Researcher: The site is largely a hydrophobic stretch of helices, bordered by charged side chains. How does a binder cover that greasy surface while accommodating its polar rim? The target is a bacterial PatA-like N-terminal domain-containing protein, possibly just one domain of it, and the design is a 68-residue minibinder.

Target sequence: MGEVLNLGRVQFGDVVARALKERWTGVLTIESPEHTFTEYVEFKGGSIAGFSSAERKMLLGEILTAGGHISHDDLNNAIRQQKEKGGRIGDILVEMGLITRQRLEEVLALHQMSVLAQCLSAKDSELVFEPDVTLDSKH

Starting binder: QFSFDPRRNEELKRPVKEIIRFLPSLKREVKGDSDAEKQVRKLVRMLRKPMAQFMNGEERRELESLLQ

The predicted pose of the binder on its target:
């Protein structure tokens, strides 16, 4: 029975505080003024369930190669294997022995950190809350 | 144990500064609401490790104090 909340151009941090206090369940969308990025935060009963970005990129691969942990050739090989048999690229990198499970988890946390920072730095973004949806149910 | 090259990771320091300012502010906003305070501590724990290499000792102690 919840209605979509068009929050307008408000501070992301204030909305997060409100979501925690009011025990929101649903997805908060943060869209930049020129649609250069769209970020999502999922809440479940006031808990932050996850961060996601509409831009589908190999962010994990970019963090790992920029940090010098794997080569571009290693990444290309992993992408090729992903296309052939499916699965998540991080799991494939671990299976190939290129990174450990622990390192994968650390890099995924860096990705979540970067999404949060983007949300905090994005001035003049439009914020919209959709109650009772999840990131998986959106499409 | 992995190590980052600090010179290659200079671009990540500004995003970390934004988060360091945000987390104490969020904790203050939810003060008195034990469930919301628990969620802030959960968020701090999630971010502590990835942020560690971009913080000085004072910033690390400040972040750790938010878990109290």

Modeller: The binder lays two helices across the site, with its N-terminal loop alongside. Every structure and outcome here is computed, not measured. Each trial substitutes binder residues in the running best, initially the starting design.

Researcher: Pro15 grazes target Ala117, Asp33 forms a salt bridge with target Arg23, and Ala36 rests against target Leu20. What happens to binding with Pro15 to Val, Asp33 to Glu and Ala36 to His?

Modeller: Predicted binding gets much weaker. Val15 reaches target Met113, but Glu33 loses the salt bridge and His36 trades Leu20 for target Lys21. The ring may be too bulky there, though the substitutions aren't separated.

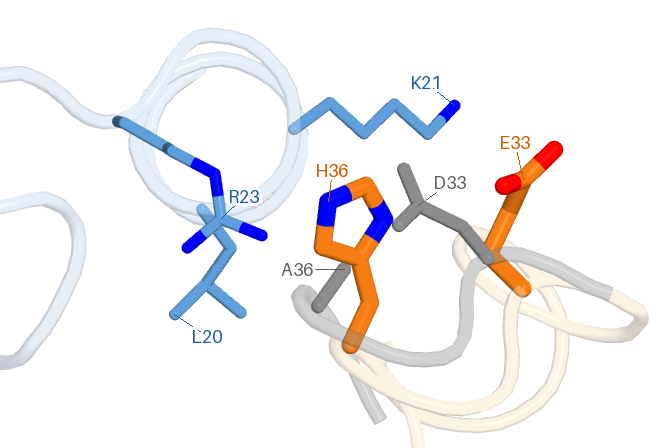
Ala36 to His and Asp33 to Glu near target Leu20, Lys21 and Arg23, with old side chains gray, new ones orange and target residues blue. Only one of the repeated predictions is pictured each time, with dashes for its possible hydrogen bonds; a bond that most other predictions lack is treated as absent in the text.

Researcher: Arg8 has no stable partner, while Leu26 in the first helix covers target Val16, Ala17 and Leu20. Should I expect Arg8 to Met and Leu26 to Tyr to boost binding?

Modeller: No, expect a steep decline. Met8 finds no partner. Tyr26 keeps target Val16 and hydrogen-bonds to the target's Ile48 backbone, but leaves Ala17 and Leu20 as the binder shifts. Tyrosine probably fits poorly in leucine's space.

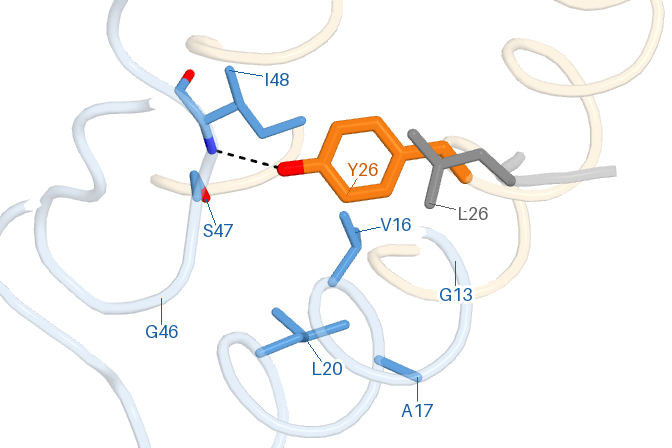
Leu26 to Tyr among target Val16, Ala17, Leu20 and Ile48.

Researcher: Arg14 is clear of the target, whereas Leu26 and Ala36 share target Leu20. Is Arg14 to Leu, Leu26 to Asn and Ala36 to Asn an upgrade?

Modeller: No, a large predicted downgrade, with no reliable bound arrangement to read contacts from. Burying polar amides against a hydrophobic patch is a plausible cost.

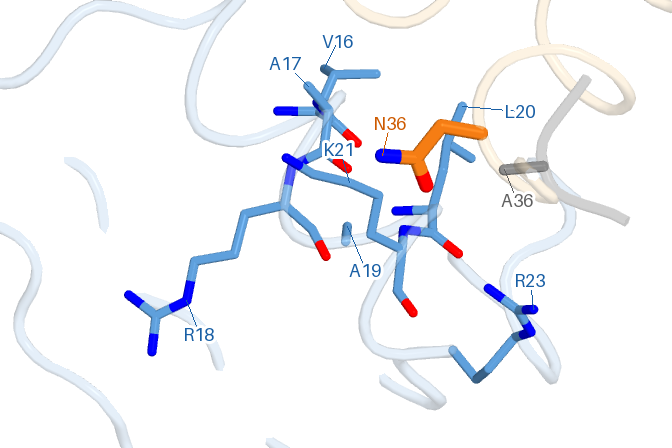
Ala36 to Asn near target Leu20, Lys21 and Arg23, with the variant overlaid on the earlier pose.

Researcher: In the second helix, Ala36 meets target Leu20, Leu47 meets target Met113 and Leu116, and Pro50 meets target Ala109 and Leu110. What happens with Ala36 to Ile, Leu47 to Ala and Pro50 to His?

Modeller: Modelled binding drops sharply and the binder moves. Ile36 adds target Arg23, but Ala47 only brushes Met113 and His50 keeps just Ala109. Thinning the hydrophobic centre while enlarging its neighbours probably spoils the fit.

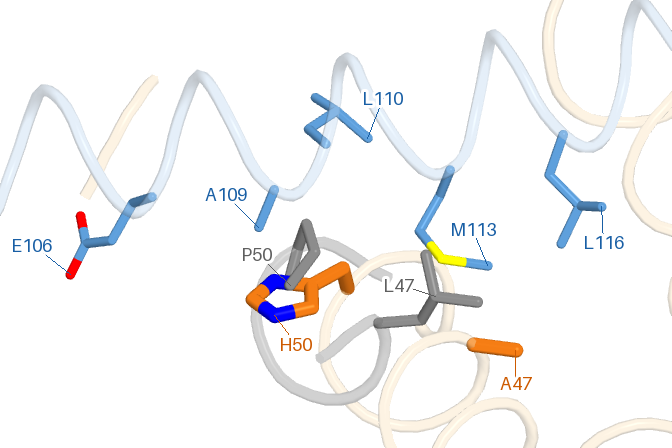
Pro50 to His and Leu47 to Ala beside target Ala109, Leu110, Met113 and Leu116.

Researcher: Leu47 sits against target Met113 and Leu116, and Phe54 skims target Leu110. Should I expect a boost from Leu47 to Trp and Phe54 to Val?

Modeller: No, expect a decline. Trp47 adds target Phe51, but binder Leu43 loses it, the first helix sheds contacts, and Val54 falls out of reach. The indole may crowd its neighbours.

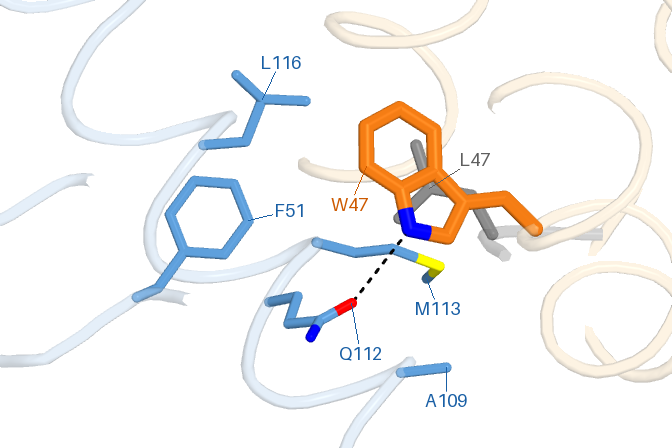
Leu47 to Trp beside target Phe51, Met113 and Leu116.

Researcher: In the N-terminal loop, Phe2 touches target His69 and Arg103, and Phe4 has no regular partner. Is Phe2 to Ile with Phe4 to Tyr an upgrade?

Modeller: No, more of a sidegrade in the predictions. Ile2 relocates to target Ser114 and Gln118, while Tyr4 finds target Ile63 and Leu110. The loop seems to have comparable alternative resting places.

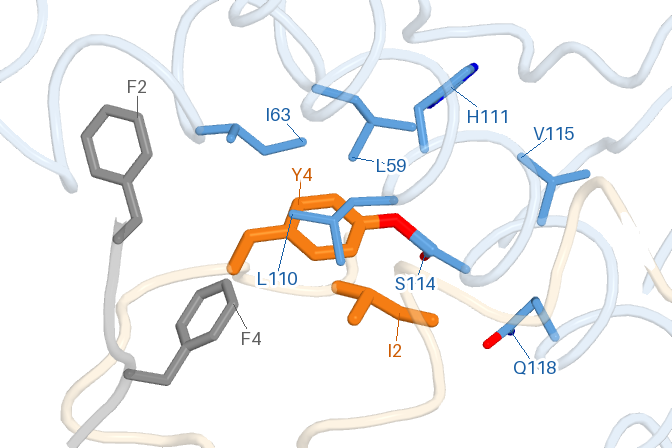
Phe4 to Tyr and Phe2 to Ile near target Ile63, Leu110, Ser114 and Gln118, with the old binder overlaid on the new pose.

Researcher: Phe2 still lies by target His69 and Arg103, Arg14 is free, and Asp33 pairs with target Arg23. What happens with Phe2 to Tyr, Arg14 to Gln and Asp33 to Glu?

Modeller: Nothing really; predicted binding is roughly unchanged, although the pose moves. Tyr2 just grazes target Glu55, Gln14 stays free, and Glu33 leans on target Lys21. The Asp33 salt bridge therefore looks dispensable.

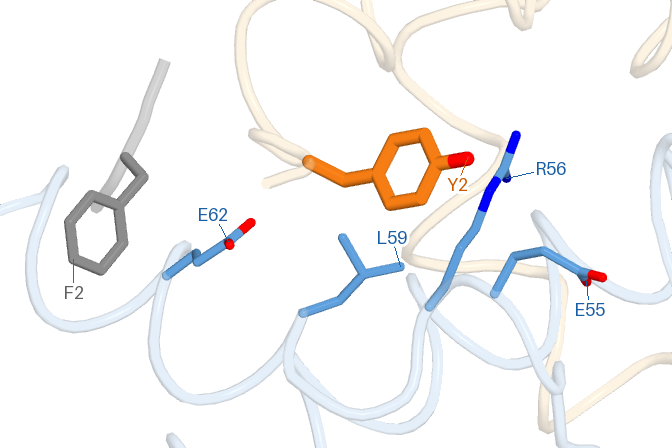
Phe2 to Tyr near target Glu55, Arg56, Leu59 and Glu62, with the old binder overlaid on the new pose.

Researcher: Phe4 is unengaged, Ile19 nestles among target Met113, Leu116 and Ala117, and Asp35 pairs with target Arg23. Should I expect a boost from Phe4 to His, Ile19 to Ser and Asp35 to Gln?

Modeller: No, a decline is predicted. His4 stays unengaged, little Ser19 hardly reaches the hydrophobic surface, and neutral Gln35 touches Arg23 without a salt bridge. Either loss could contribute.

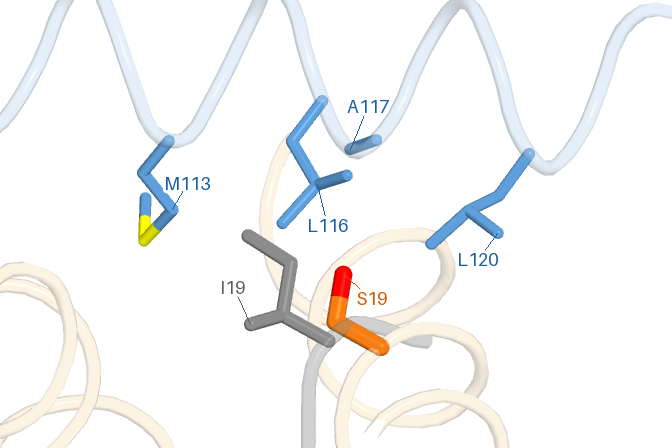
Ile19 to Ser beside target Met113, Leu116, Ala117 and Leu120.

Researcher: Phe4 has no partner, Pro15 skims target Ala117, and Glu29 touches target Ala17. Is Phe4 to Leu, Pro15 to Lys and Glu29 to Lys an upgrade?

Modeller: Yes, a predicted upgrade, and it becomes the running best. Leu4 remains free, Lys15 settles against Ala117, and Lys29 runs along target Gly13 and Ala17 to form a salt bridge with target Asp14. Reversing the charge near that carboxylate plausibly helps, as might replacing a helical proline, but neither is isolated.

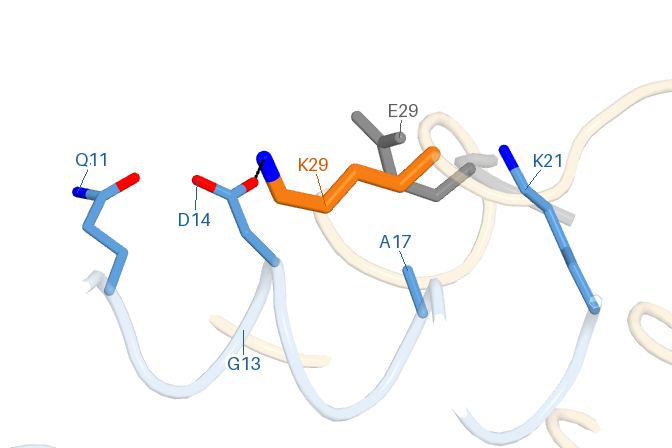
Glu29 to Lys beside target Gly13, Asp14 and Ala17.

Researcher: Phe2 now contacts target Ile63, His69, Arg103, Val107 and Leu110, and Leu12 touches target Met113. What happens with Phe2 to Val and Leu12 to Phe?

Modeller: Predicted binding improves, so both are carried forward. Val2 lies against target His69, Glu106 and Leu110, while binder Phe12 spans Ile63, Leu110 and Met113. Lys15 gains a hydrogen bond to target Ser114, and Gln1 a backbone one to Arg103. A ring anchored on the helix may cover this patch better than one on the loop.

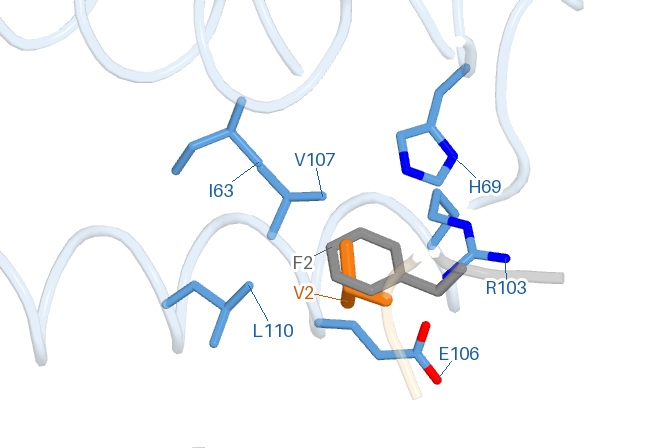
Phe2 to Val beside target His69, Glu106 and Leu110.

Researcher: Phe22 touches target Gly13 and Leu120, and Ala36 touches target Leu20 and Lys21. Should I expect a boost from Phe22 to Met and Ala36 to Gly?

Modeller: No, expect no change. Met22 keeps Leu120, and Gly36 only brushes Leu20. New contacts from the N-terminal loop may offset the thinner packing.

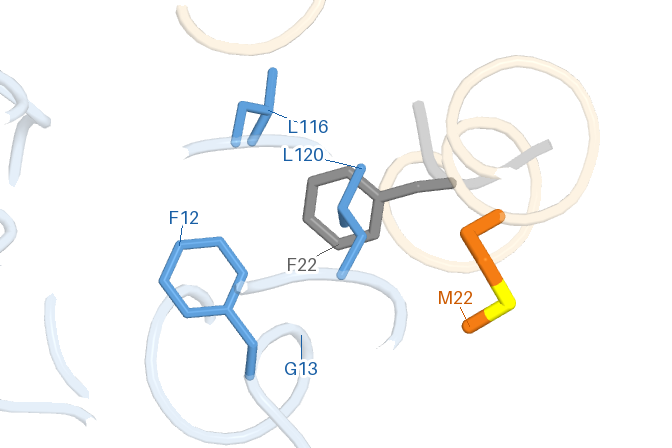
Phe22 to Met near target Gly13, Leu116 and Leu120.

Researcher: Arg8 now forms a salt bridge with target Glu62, Phe22 meets target Gly13 and Leu120, and Pro50 meets target Ala109. Is Arg8 to Val, Phe22 to Leu and Pro50 to Arg an upgrade?

Modeller: No, a major predicted downgrade. Val8 loses contact and Leu22 keeps only Leu120. Arg50 reaches target Met113 and hydrogen-bonds to target Gln112, but Gln1 and Lys15 lose their hydrogen bonds. As with histidine, a large polar residue at 50 may unsettle the fit.

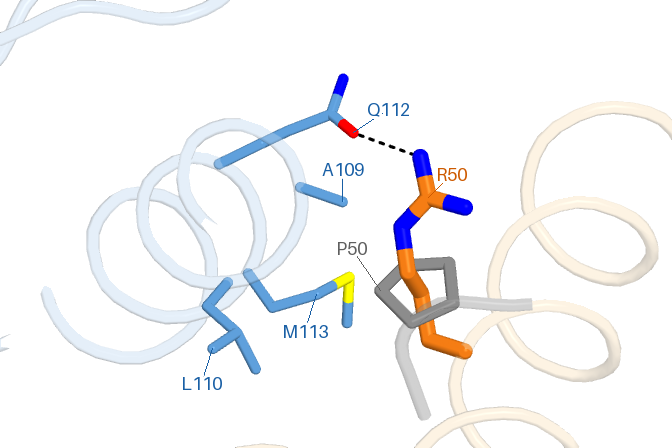
Pro50 to Arg beside target Ala109, Gln112 and Met113.

Researcher: Ser3's backbone hydrogen-bonds to target His69, Ile19 meets target Met113, Leu116 and Ala117, and Phe54 covers target Leu110 and Met113. What happens with Ser3 to Met, Ile19 to Val and Phe54 to Leu?

Modeller: Predicted binding gets weaker. Met3 and Val19 keep the same partners, but Leu54 makes only glancing contact and Arg8's salt bridge disappears. Smaller hydrophobic side chains probably fill the interface less completely.

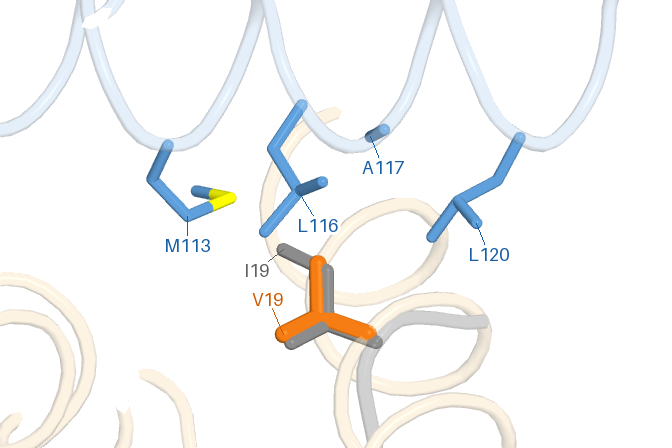
Ile19 to Val beside target Met113, Leu116 and Ala117.

Researcher: Gln1's backbone bonds to target Arg103, Met46 touches target Phe51, and Glu59 is off the interface. Should I expect a boost from Gln1 to Asn, Met46 to Phe and Glu59 to Gln?

Modeller: No, the prediction stays about level. Asn1 keeps the bond, which needs no particular side chain. Phe46 turns to target Gln112, apparently an even trade, and Gln59 stays clear.

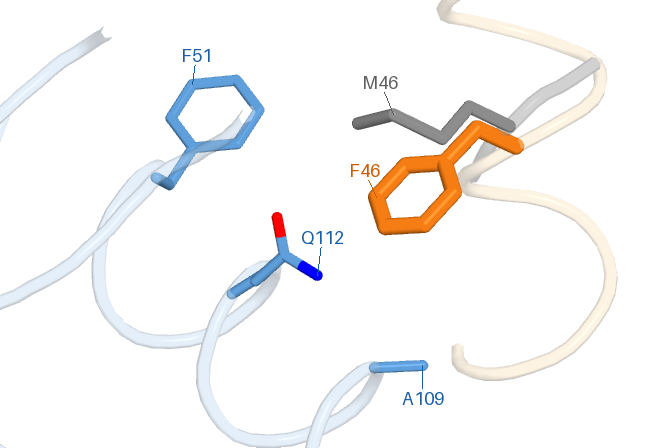
Met46 to Phe near target Phe51, Ala109 and Gln112.

Researcher: Asp5 grazes target Ala66, Val40 grazes target Leu20, and Leu43 rests against target Ile48 and Phe51. Is Asp5 to Phe, Val40 to Leu and Leu43 to Phe an upgrade?

Modeller: No, a predicted downgrade. Phe5 and Leu40 find no lasting partners. Phe43 adds target Leu116, but Ile19 loses target Ala117 and Gln1 its hydrogen bond. The extra bulk may displace existing contacts.

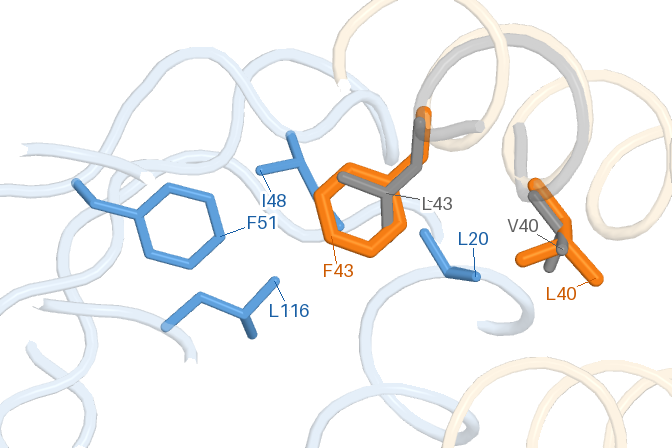
Leu43 to Phe and Val40 to Leu near target Leu20, Ile48, Phe51 and Leu116.

Researcher: Arg8 pairs with target Glu62, Lys15 bonds to target Ser114 beside Ala117, and Met51 touches target Met113. What happens with Arg8 to Gly, Lys15 to Gln and Met51 to Leu?

Modeller: Modelled binding weakens. Leu51 keeps Met113, but Gly8 touches nothing, Gln15 loses Ser114, and the N-terminus loosens. Glycine may also destabilize the first helix.

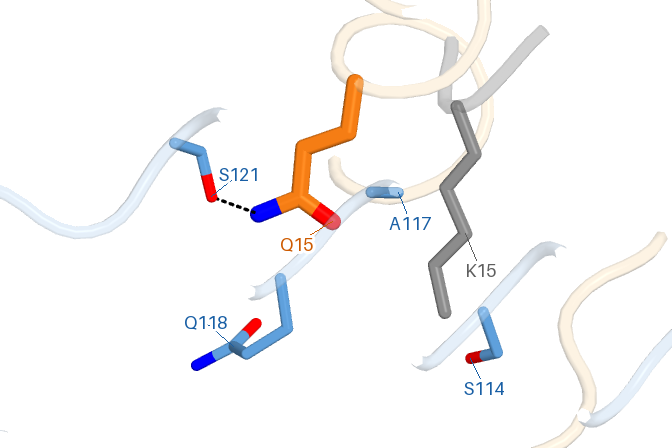
Lys15 to Gln near target Ser114 and Ala117.

Researcher: Gln1 bonds to target Arg103, and Arg8 to target Glu62. Should I expect a boost from Gln1 to Asn and Arg8 to Met?

Modeller: No, expect little change. Asn1 only skims Arg103, while Met8 lies along target Glu62, Ile63 and Ala66. That packing may replace the salt bridge. It also points to Tyr26 as the likelier cause of the earlier drop involving Met8.

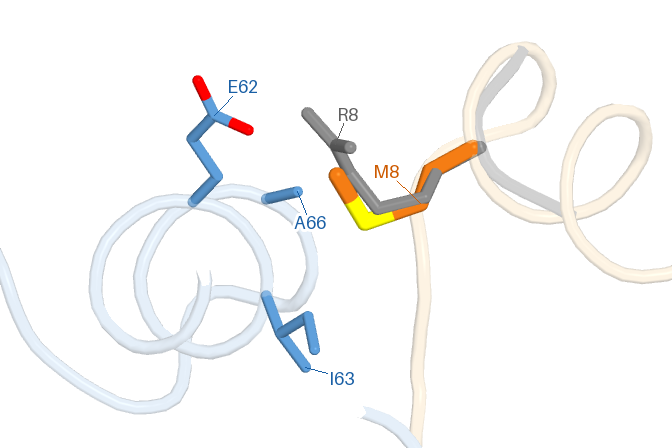
Arg8 to Met, from the variant with Asn1, beside target Glu62, Ile63 and Ala66.

Researcher: Val2 touches target His69, Glu106 and Leu110, Arg8 pairs with target Glu62, and Ala36 meets target Leu20 and Lys21. Is Val2 to Leu, Arg8 to Phe and Ala36 to Glu an upgrade?

Modeller: No, a predicted downgrade. Leu2 moves toward target Arg103 and Val107, and Phe8 lies against Glu62 and target Ile63. Glu36 leaves Leu20, and Lys29 loses target Asp14. Position 36 may again be short of room, though the cause isn't isolated.

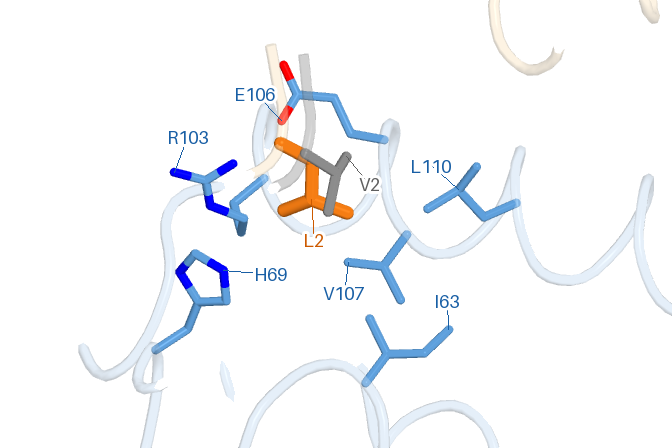
Val2 to Leu near target His69, Arg103, Val107 and Leu110.

Researcher: Arg8 has its bridge to target Glu62, and Gln39 touches target Leu20 and Gly46 and hydrogen-bonds to target Ser47. What happens with Arg8 to Met and Gln39 to Gly?

Modeller: Predicted binding is roughly unchanged. Met8 again covers target Glu62, Ile63 and Ala66. Gly39 makes only faint contact, and binder Lys42 also loses its hydrogen bond to Ser47, so those polar links seem dispensable.

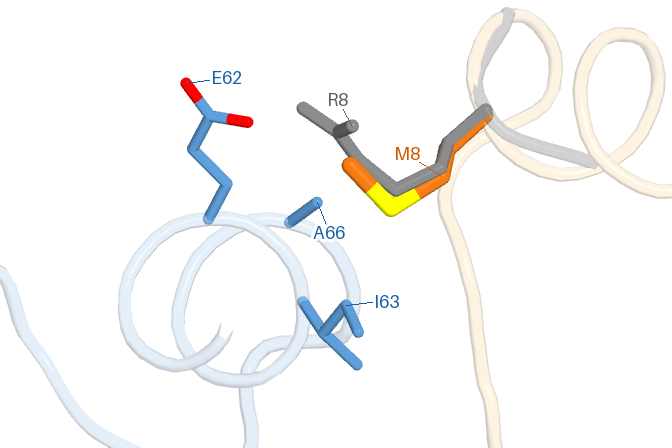
Arg8 to Met, from the variant with Gly39, beside target Glu62, Ile63 and Ala66.

Researcher: Which design is best overall?

Modeller: The one carrying Phe2 to Val, Phe4 to Leu, Leu12 to Phe, Pro15 to Lys and Glu29 to Lys. Its predicted binding is far better than the starting design's, and its modelled interface is confident.

Final binder: QVSLDPRRNEEFKRKVKEIIRFLPSLKRKVKGDSDAEKQVRKLVRMLRKPMAQFMNGEERRELESLLQ

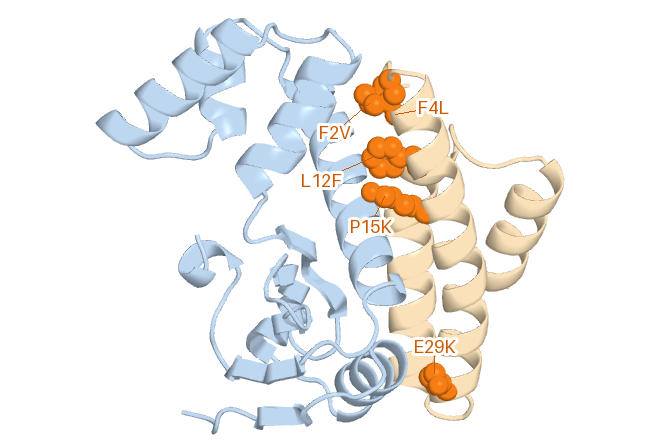
The final complex, with the target pale blue, the binder pale orange and side chains differing from the start as orange spheres.

Researcher: What does this target want from a binder?

Modeller: The predictions favor well-fitted hydrophobic side chains in the centre: binder Phe12 and Phe54 over target Leu110 and Met113, Ile19 and Leu47 by target Leu116, Leu26 by target Leu20, and Leu43 against target Ile48 and Phe51. At the rim, they favor Lys29 near target Asp14, Lys15 near target Ser114, and a long, flexible arginine or methionine at 8.

They also favor keeping alanine or glycine at 36 and proline at 50. What they disfavor is shrinking 19, 47 or 54, putting polar groups at 19 or 26, and forcing aromatic rings into 26, 43 or 47. Because the substitutions came in groups, each of these preferences is an inference.